Designing a nanobody against a CsgH-like domain

The surface covered by the binder is a face of beta strands on a CsgH-like domain-containing protein from Devosiaceae. Valines, histidines and a phenylalanine lie among acidic side chains and several arginines, so nonpolar and charged patches sit side by side. The binder is a 112-residue nanobody, numbered sequentially along its chain.

Target sequence: MNCDIVKVETPSSIELVGKVSSSEPAEGSYHFVIEKQGPSGRSDITQSGDFLIGAGDGEEEVGRVTLDMDPSAFYVAHLVIEWNGGEIDCRYDSRN

Starting nanobody: EVQLVESGGGLVQAGGSLRLSCVASGITLDGLLMAWYRQPPGNERDWVATIDGDDEIYADSVKGRFTVSRDNAKNTLYLQMNSLEPEDTATYYCWDAFTNIWGQGTLVTVSS

In silico complex, binder last:
């Protein structure tokens, strides 16, 4: 079980996408937490839900957050994945 | 320079309670995305709880027993641990997302 957070750019926005992958079928839950820091202060976004990776699927999207284009802001994120085999987390920092 | 210093660990009997503290310097903790992790002896570091603004999330193994909180006046993150079990034995670390800084850890030992 692995997780990742990827940035996807569109002409008018930036999206952070949480992903979970497994070589074996799995199901579980996720928490995707994003904090944006900018000149006007901080804002928080949380998405949670369940996921299922079937035989042959390999990877699933577990969250997608759309962020405004704001060149003076930065953001960090934390994705937590839980299933009957344990838990994992991965982290993202827009300044890297 | 940013530092996180954990304290409050110790030896406690099963069923007991402890409150861990994580004192920050060089950064103001107010509203930050922060988390507690633990590393049981001989095992990998596991996620325990996350706090971000008003949101709190917990690992299933500690839900209902542990509470994460923040005191902005003291620039301190807390982990209140109740109904402790021997499997809660670990070194506990606090982590700050914006600096990616970890504390040195505080050891909690729960005896049966």
């Amino acid at each position: 079980m692995n997780c990742d957070i990827v940035k996807v750019e569109t002409p008018s926005s930036i999206e952070l996408v949480g992903k979970v992958s497994s070589s074996e079928p799995a199901e579980g839950s996720y928490h995707f937490v994003i904090e944006k820091q900018g000149p006007s202060g901080r804002s928080d976004i949380t998405q949670s839900g369940d996921f299922l990776i079937g035989a042959g699927d390999g990877e699933e999207e577990v969250g997608r957050v759309t962020l405004d284009m704001d060149p003076s802001a930065f953001y960090v994120a934390h994705l937590v994945i839980e299933w009957n085999g344990g838990e994992i987390d991965c982290r993202y920092d827009s300044r890297n | 320079e940013v530092q996180l210093v954990e304290s409050g660990g110790g030896l406690v009997q099963a069923g007991g309670s402890l409150r861990l503290s994580c004192v920050a310097s060089g950064i103001t903790l107010d509203g930050l995305l922060m988390a507690w992790y633990r590393q049981p002896p001989g095992n990998e570091r596991d996620w325990v709880a996350t706090i971000d603004g008003d949101d709190e999330i917990y690992a299933d193994s500690v839900k209902g027993r542990f509470t994460v909180s923040r005191d902005n006046a003291k620039n301190t993150l807390y982990l209140q641990m109740n109904s402790l079990e021997p499997e809660d034995t670990a070194t506990y670390y606090c982590w700050d997302a914006f600096t990616n800084i970890w504390g040195q850890g505080t050891l909690v030992t729960v005896s049966s």

Structures and outcomes alike are computed rather than measured, with each effect coming from a comparison of modelled interfaces. Every variant is built on, and compared with, the best design so far, called the baseline. Substitutions always refer to the binder.

At the start, CDR1 meets target V33, E35 and R42, while CDR2 reaches target H31, D44 and T46. CDR3 lies against target F74, V76 and R91. The framework takes part too: binder Y37 hydrogen-bonds to target H78, D89 and R91, and binder W47 rests against target H78 and V80.

The first variant, D52E+D55N+A97V, gives a large predicted loss. In the baseline, binder D52 sits near the acidic target residues E35 and D44, binder D55 hydrogen-bonds to target T46, and binder A97 touches target V76. Glutamate keeps the negative charge at 52 and lengthens its reach, which may aggravate repulsion. The variant has no reliable placement, however, and the three effects cannot be separated.

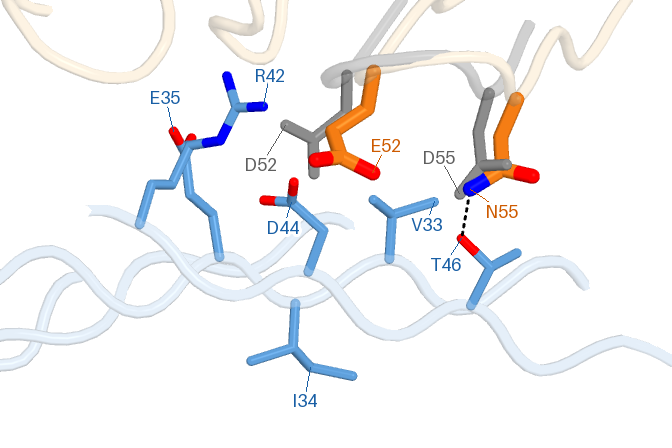
D52E+D55N near target V33, E35, D44 and T46, with old side chains gray, new ones orange and target residues blue. These views use one predicted model apiece and draw its polar contacts as dashes; a bond that most other predictions lack is treated as absent in the text.

With I57Y, predicted affinity is much lower. The CDR2 isoleucine leans against target H31, whereas with tyrosine the model cannot settle on a complex. Since nothing else changes, a reasonable inference is that this spot suits a compact aliphatic group better than a long aromatic one.

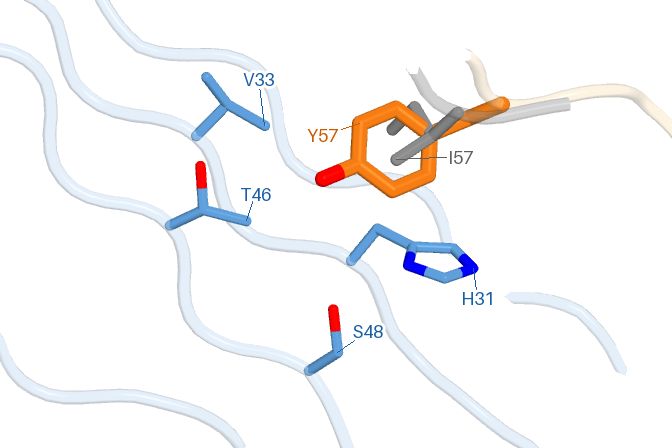
I57Y beside target H31, V33, T46 and S48.

L32Y+D55E leaves predicted affinity about the same. In CDR1, leucine only grazes target E35, Q37 and R42, and tyrosine makes fuller contact with Q37. Glutamate at 55 still touches target T46 but gives up the hydrogen bond. The changes may cancel, or both may matter little. The starting design remains the baseline.

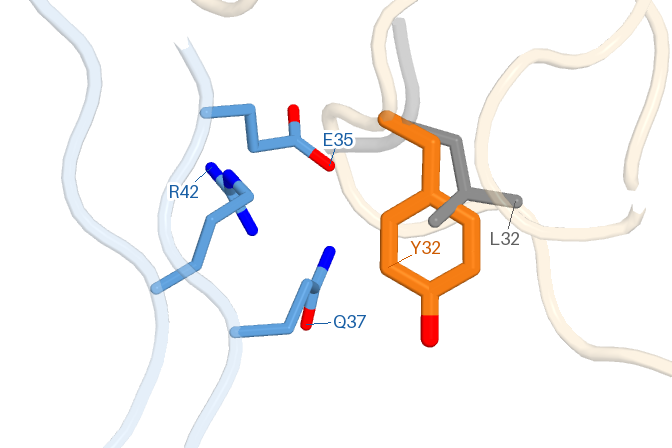
L32Y with target E35, Q37 and R42.

The predicted effect of A35H+A97M is strongly negative. Binder A35 in CDR1 just reaches target H78, and binder A97 in CDR3 meets target V76. Both small side chains become much larger, and no dependable pose results. Crowding is plausible, though either substitution could be responsible.

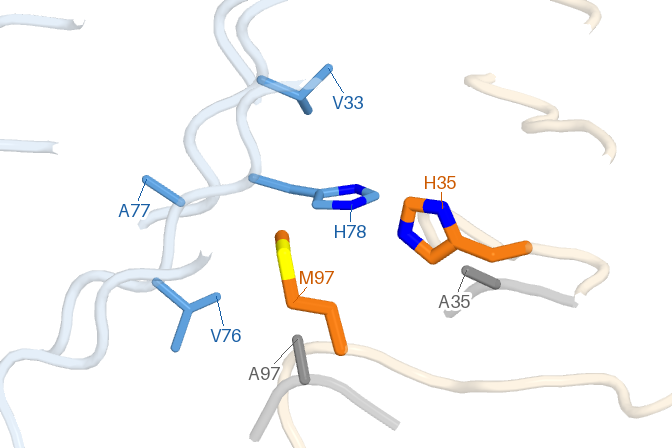
A35H+A97M near target V33, V76 and H78.

D52L brings a predicted gain. Leucine keeps the aspartate's contacts with target V33 and D44, but removes a negative charge from beside target E35 and D44. Relief of repulsion, along with a better nonpolar partner for the valine, probably explains the result. Binder W47 and A59 also pick up contacts with target E87. This variant becomes the baseline.

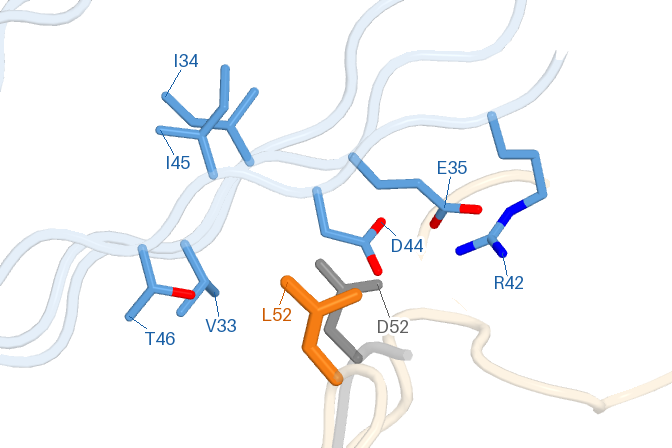
D52L among target V33, E35, D44 and T46.

For L33G+L52Y+I57D, the predicted loss is large. Binder L33 lies across target V33, E35, A77 and H78, and glycine removes that side chain altogether. Tyrosine adds bulk beside target V33 and D44, while aspartate replaces the nonpolar contact with target H31. Any of these could account for the uncertain docking.

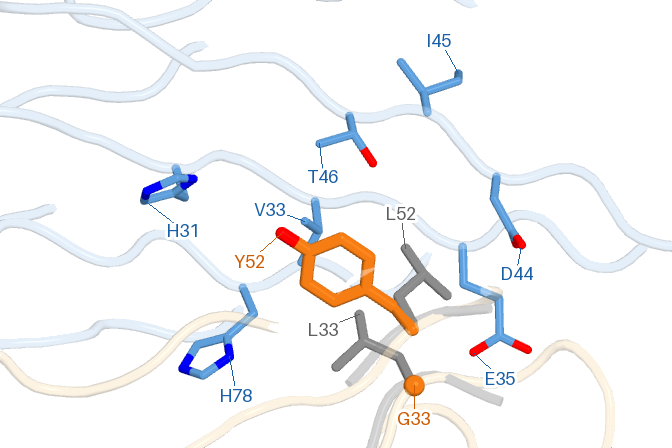
L33G+L52Y, laid onto the earlier pose, with target V33, E35, D44 and H78.

Predicted affinity is far lower with W95D+T99K, both in CDR3. Binder W95 rests against target R91, and the aspartate forms a salt bridge with it instead. Lysine at 99 only brushes target D93 and R95, much as threonine brushed R95. Binder Y37 also loses its hydrogen bond to target R91, and binder W47 its contact with target E87. The salt bridge seems a poor substitute for a broad ring, although the lysine may share the blame.

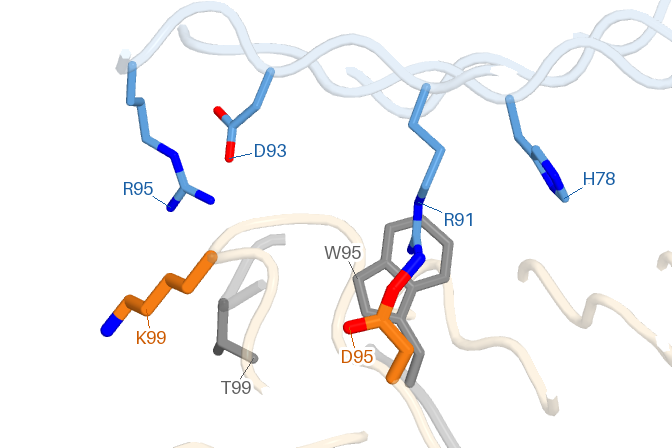
W95D+T99K near target H78, R91, D93 and R95.

L32R+A97V+T99N produces a large predicted gain. Binder residue 32 trades contact with target R42 for a salt bridge to target E35, a natural match of charges. Residue 97 shifts from target V76 to H78, and its backbone hydrogen-bonds to target R91. Asparagine at 99 stays peripheral. Nearby, binder Y37 gains packing against target H78 but loses its hydrogen bond to target R91, and binder L33 loses some contacts.

No single substitution can take the credit, and all three enter the baseline. A97V also appeared in the first variant, which shows how a combined result can hide what one member tolerates.

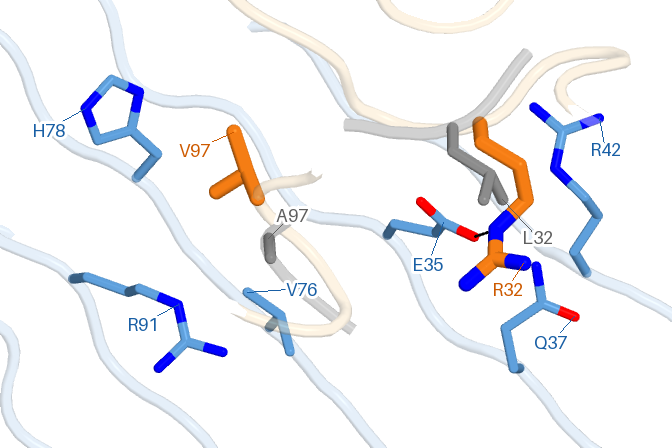
L32R+A97V with target E35, R42, V76, H78 and R91.

R32N+F98N+N100W has a strongly negative predicted effect. It removes the arginine that pairs with target E35, and the CDR3 phenylalanine that spreads over target E35, Q37, F74, Y75, V76 and R95. It also puts a bulky ring where binder N100 meets target R91. No trustworthy pose emerges; losing nonpolar cover at 98 is one likely contributor.

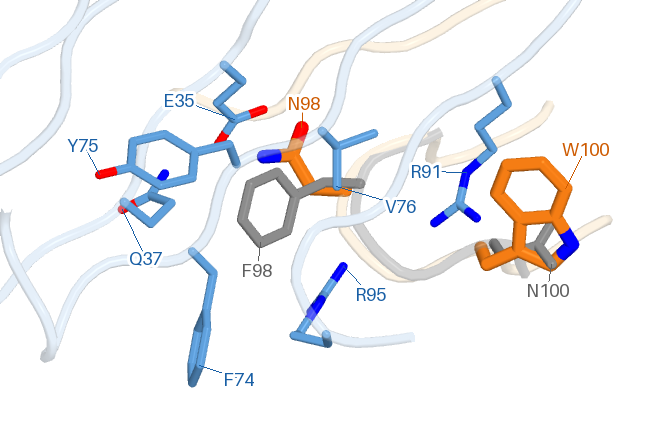
F98N+N100W, laid onto the earlier pose, with target F74, V76, R91 and R95.

A large predicted loss follows D30E+L33G+N99V, and the binder's placement is again uncertain. Binder D30 and N99 have only marginal contact with target arginines, whereas binder L33 lies against target V33 and E35 and hydrogen-bonds to E35 through its backbone. Glycine could loosen the loop as well as remove packing. Both variants carrying L33G fare badly, though neither isolates it.

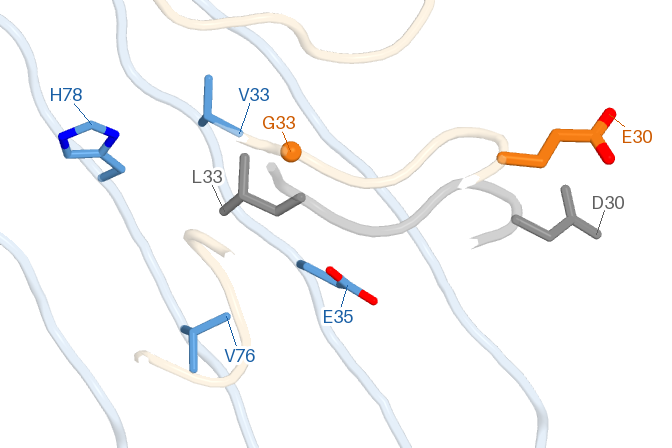
D30E+L33G near target V33, E35, V76 and H78.

L52A+D55K makes no appreciable difference to predicted affinity. Alanine keeps the leucine's contact with target D44 but no longer reaches target E35, and lysine gives up the hydrogen bond to target T46. This suggests that avoiding negative charge at 52 matters more than filling space, although the lysine could be offsetting a loss. The baseline is unchanged.

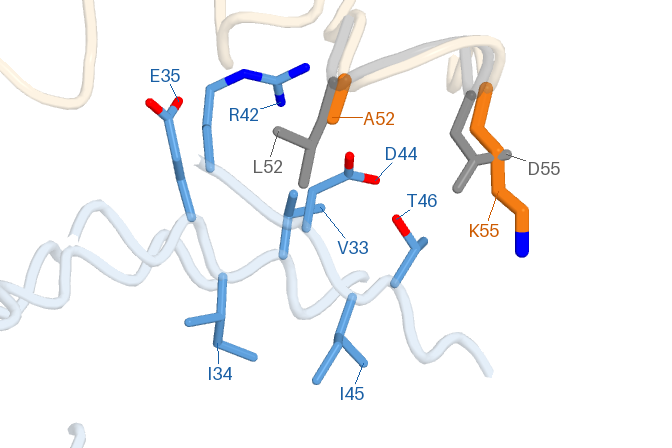
L52A+D55K beside target V33, E35, D44 and T46.

With G53I+D55L in CDR2, predicted affinity is lower. Isoleucine at 53 makes only glancing contact with target D44, as glycine did, and leucine touches target T46 without a hydrogen bond. Binder G31 loses its backbone bond to target R42, and binder R32 now sits near that like charge. Earlier variants gave up the T46 bond without net cost, so a disturbance of the loops is the likelier explanation.

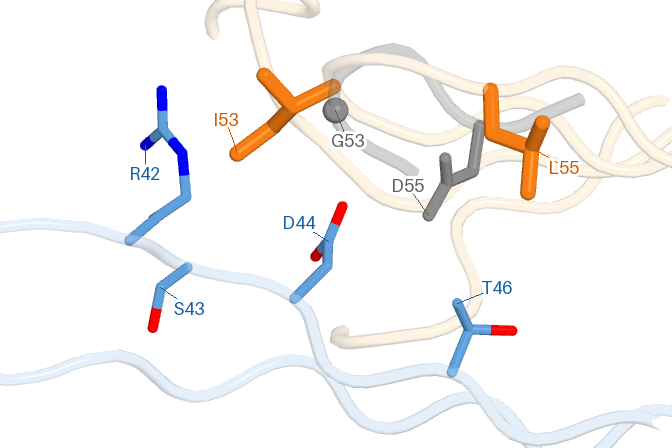
G53I+D55L near target R42, D44 and T46.

N99E+N100I yields a large predicted loss. In CDR3, N99 lightly touches target R91 and R95, and N100 lies against target R91. Glutamate might seem suited to these arginines, yet the variant finds no convincing pose. The contacts do not explain why.

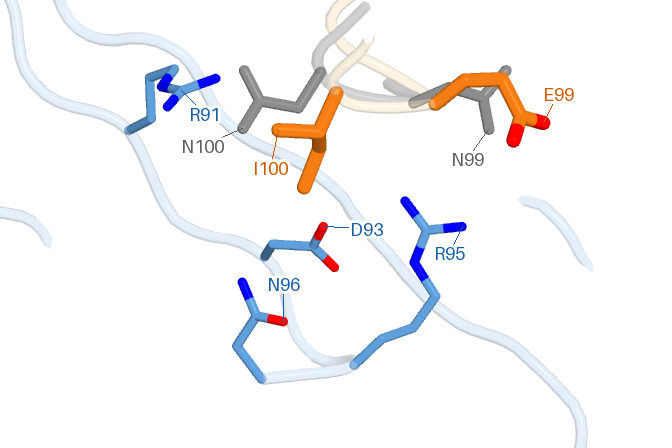
N99E+N100I with target R91, D93 and R95.

The predicted effect of F98W is neutral. Tryptophan reaches the same target residues as phenylalanine, including F74 and V76, and keeps the backbone hydrogen bonds to target R91 and R95. The site apparently accommodates a larger ring without rewarding it, so phenylalanine stays.

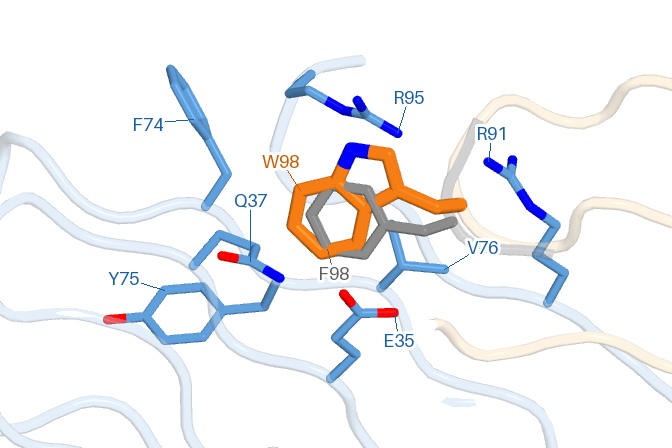
F98W against target Q37, F74, V76 and R95.

Predicted affinity is higher with L52I+F98I. Isoleucine at 52 adds target V33 to the contacts with E35 and D44. Isoleucine at 98 covers less than the ring did, but retains target E35, F74 and V76 and both backbone bonds. Branched side chains may fit these strands more snugly, though their shares are unknown. Binder R32 loses its salt bridge to target E35, so that pairing appears dispensable. Both substitutions join the baseline.

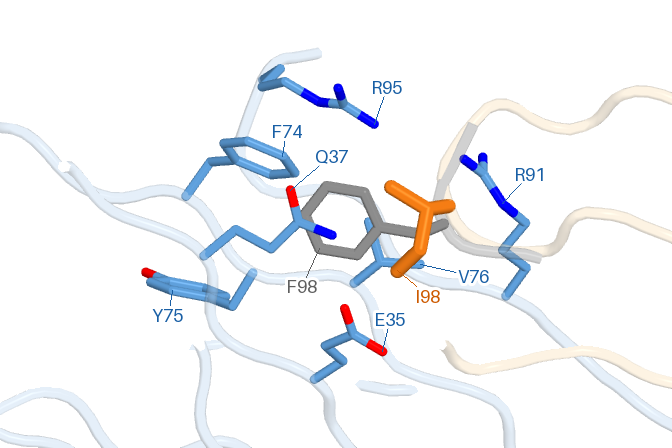
F98I with target E35, F74, V76 and R91.

T50P+I98V gives a large predicted loss. Valine at 98 keeps target F74 and the backbone bonds but falls short of target E35 and V76. Proline at 50 in CDR2 loses the threonine's light contact with target V33 and H78, and binder I52 slips away from target E35. A shorter side chain and a constrained backbone could each contribute.

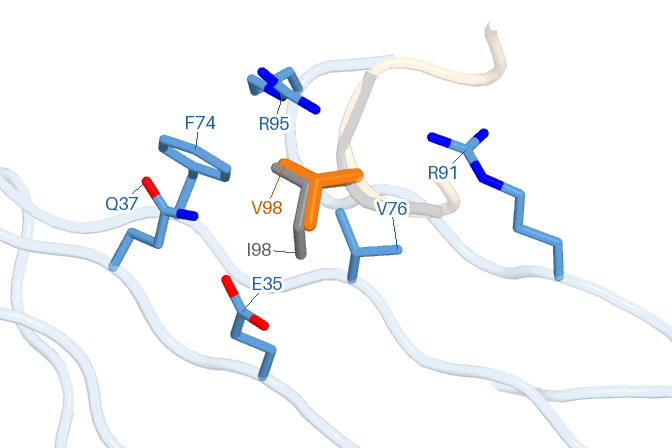
I98V near target E35, F74, V76 and R95.

The best design overall carries L32R+D52I+A97V+F98I+T99N. Its interface is confidently modelled, and its predicted affinity is far higher than that of the start.

Final nanobody: EVQLVESGGGLVQAGGSLRLSCVASGITLDGRLMAWYRQPPGNERDWVATIIGDDEIYADSVKGRFTVSRDNAKNTLYLQMNSLEPEDTATYYCWDVINNIWGQGTLVTVSS

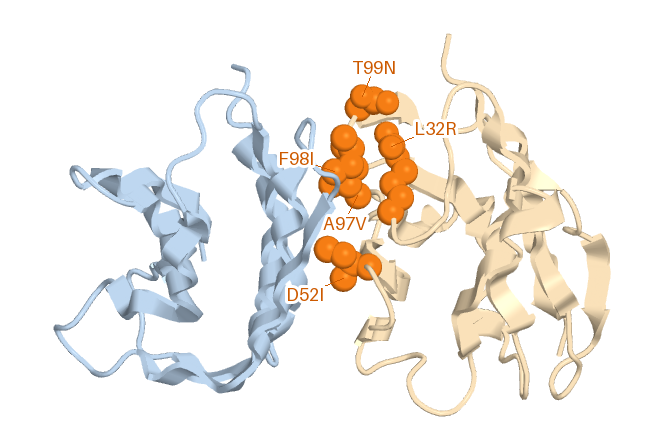
The whole final complex, with the target pale blue, the binder pale orange and side chains that differ from the start as orange spheres.

On this target, the predictions favor nonpolar packing supported by backbone hydrogen bonds. Binder position 52 suits leucine or isoleucine beside target V33, E35 and D44. Position 98 suits isoleucine or an aromatic ring over target F74 and V76, with the backbone at 97 and 98 bonding to target R91 and, from 98, R95. The favored designs keep binder L33 against target V33, I57 against target H31, W95 against target R91, and framework Y37 and W47 along target H78, V80 and D89. Position 55 accepts either charge.

The predictions argue most directly against aspartate at binder position 52 and tyrosine at 57. More tentatively, since the evidence comes from combined substitutions, they disfavor glycine at 33, proline at 50, bulk at 35 or 53, short side chains at 98, replacing N100, and trading the ring at 95 for a salt bridge.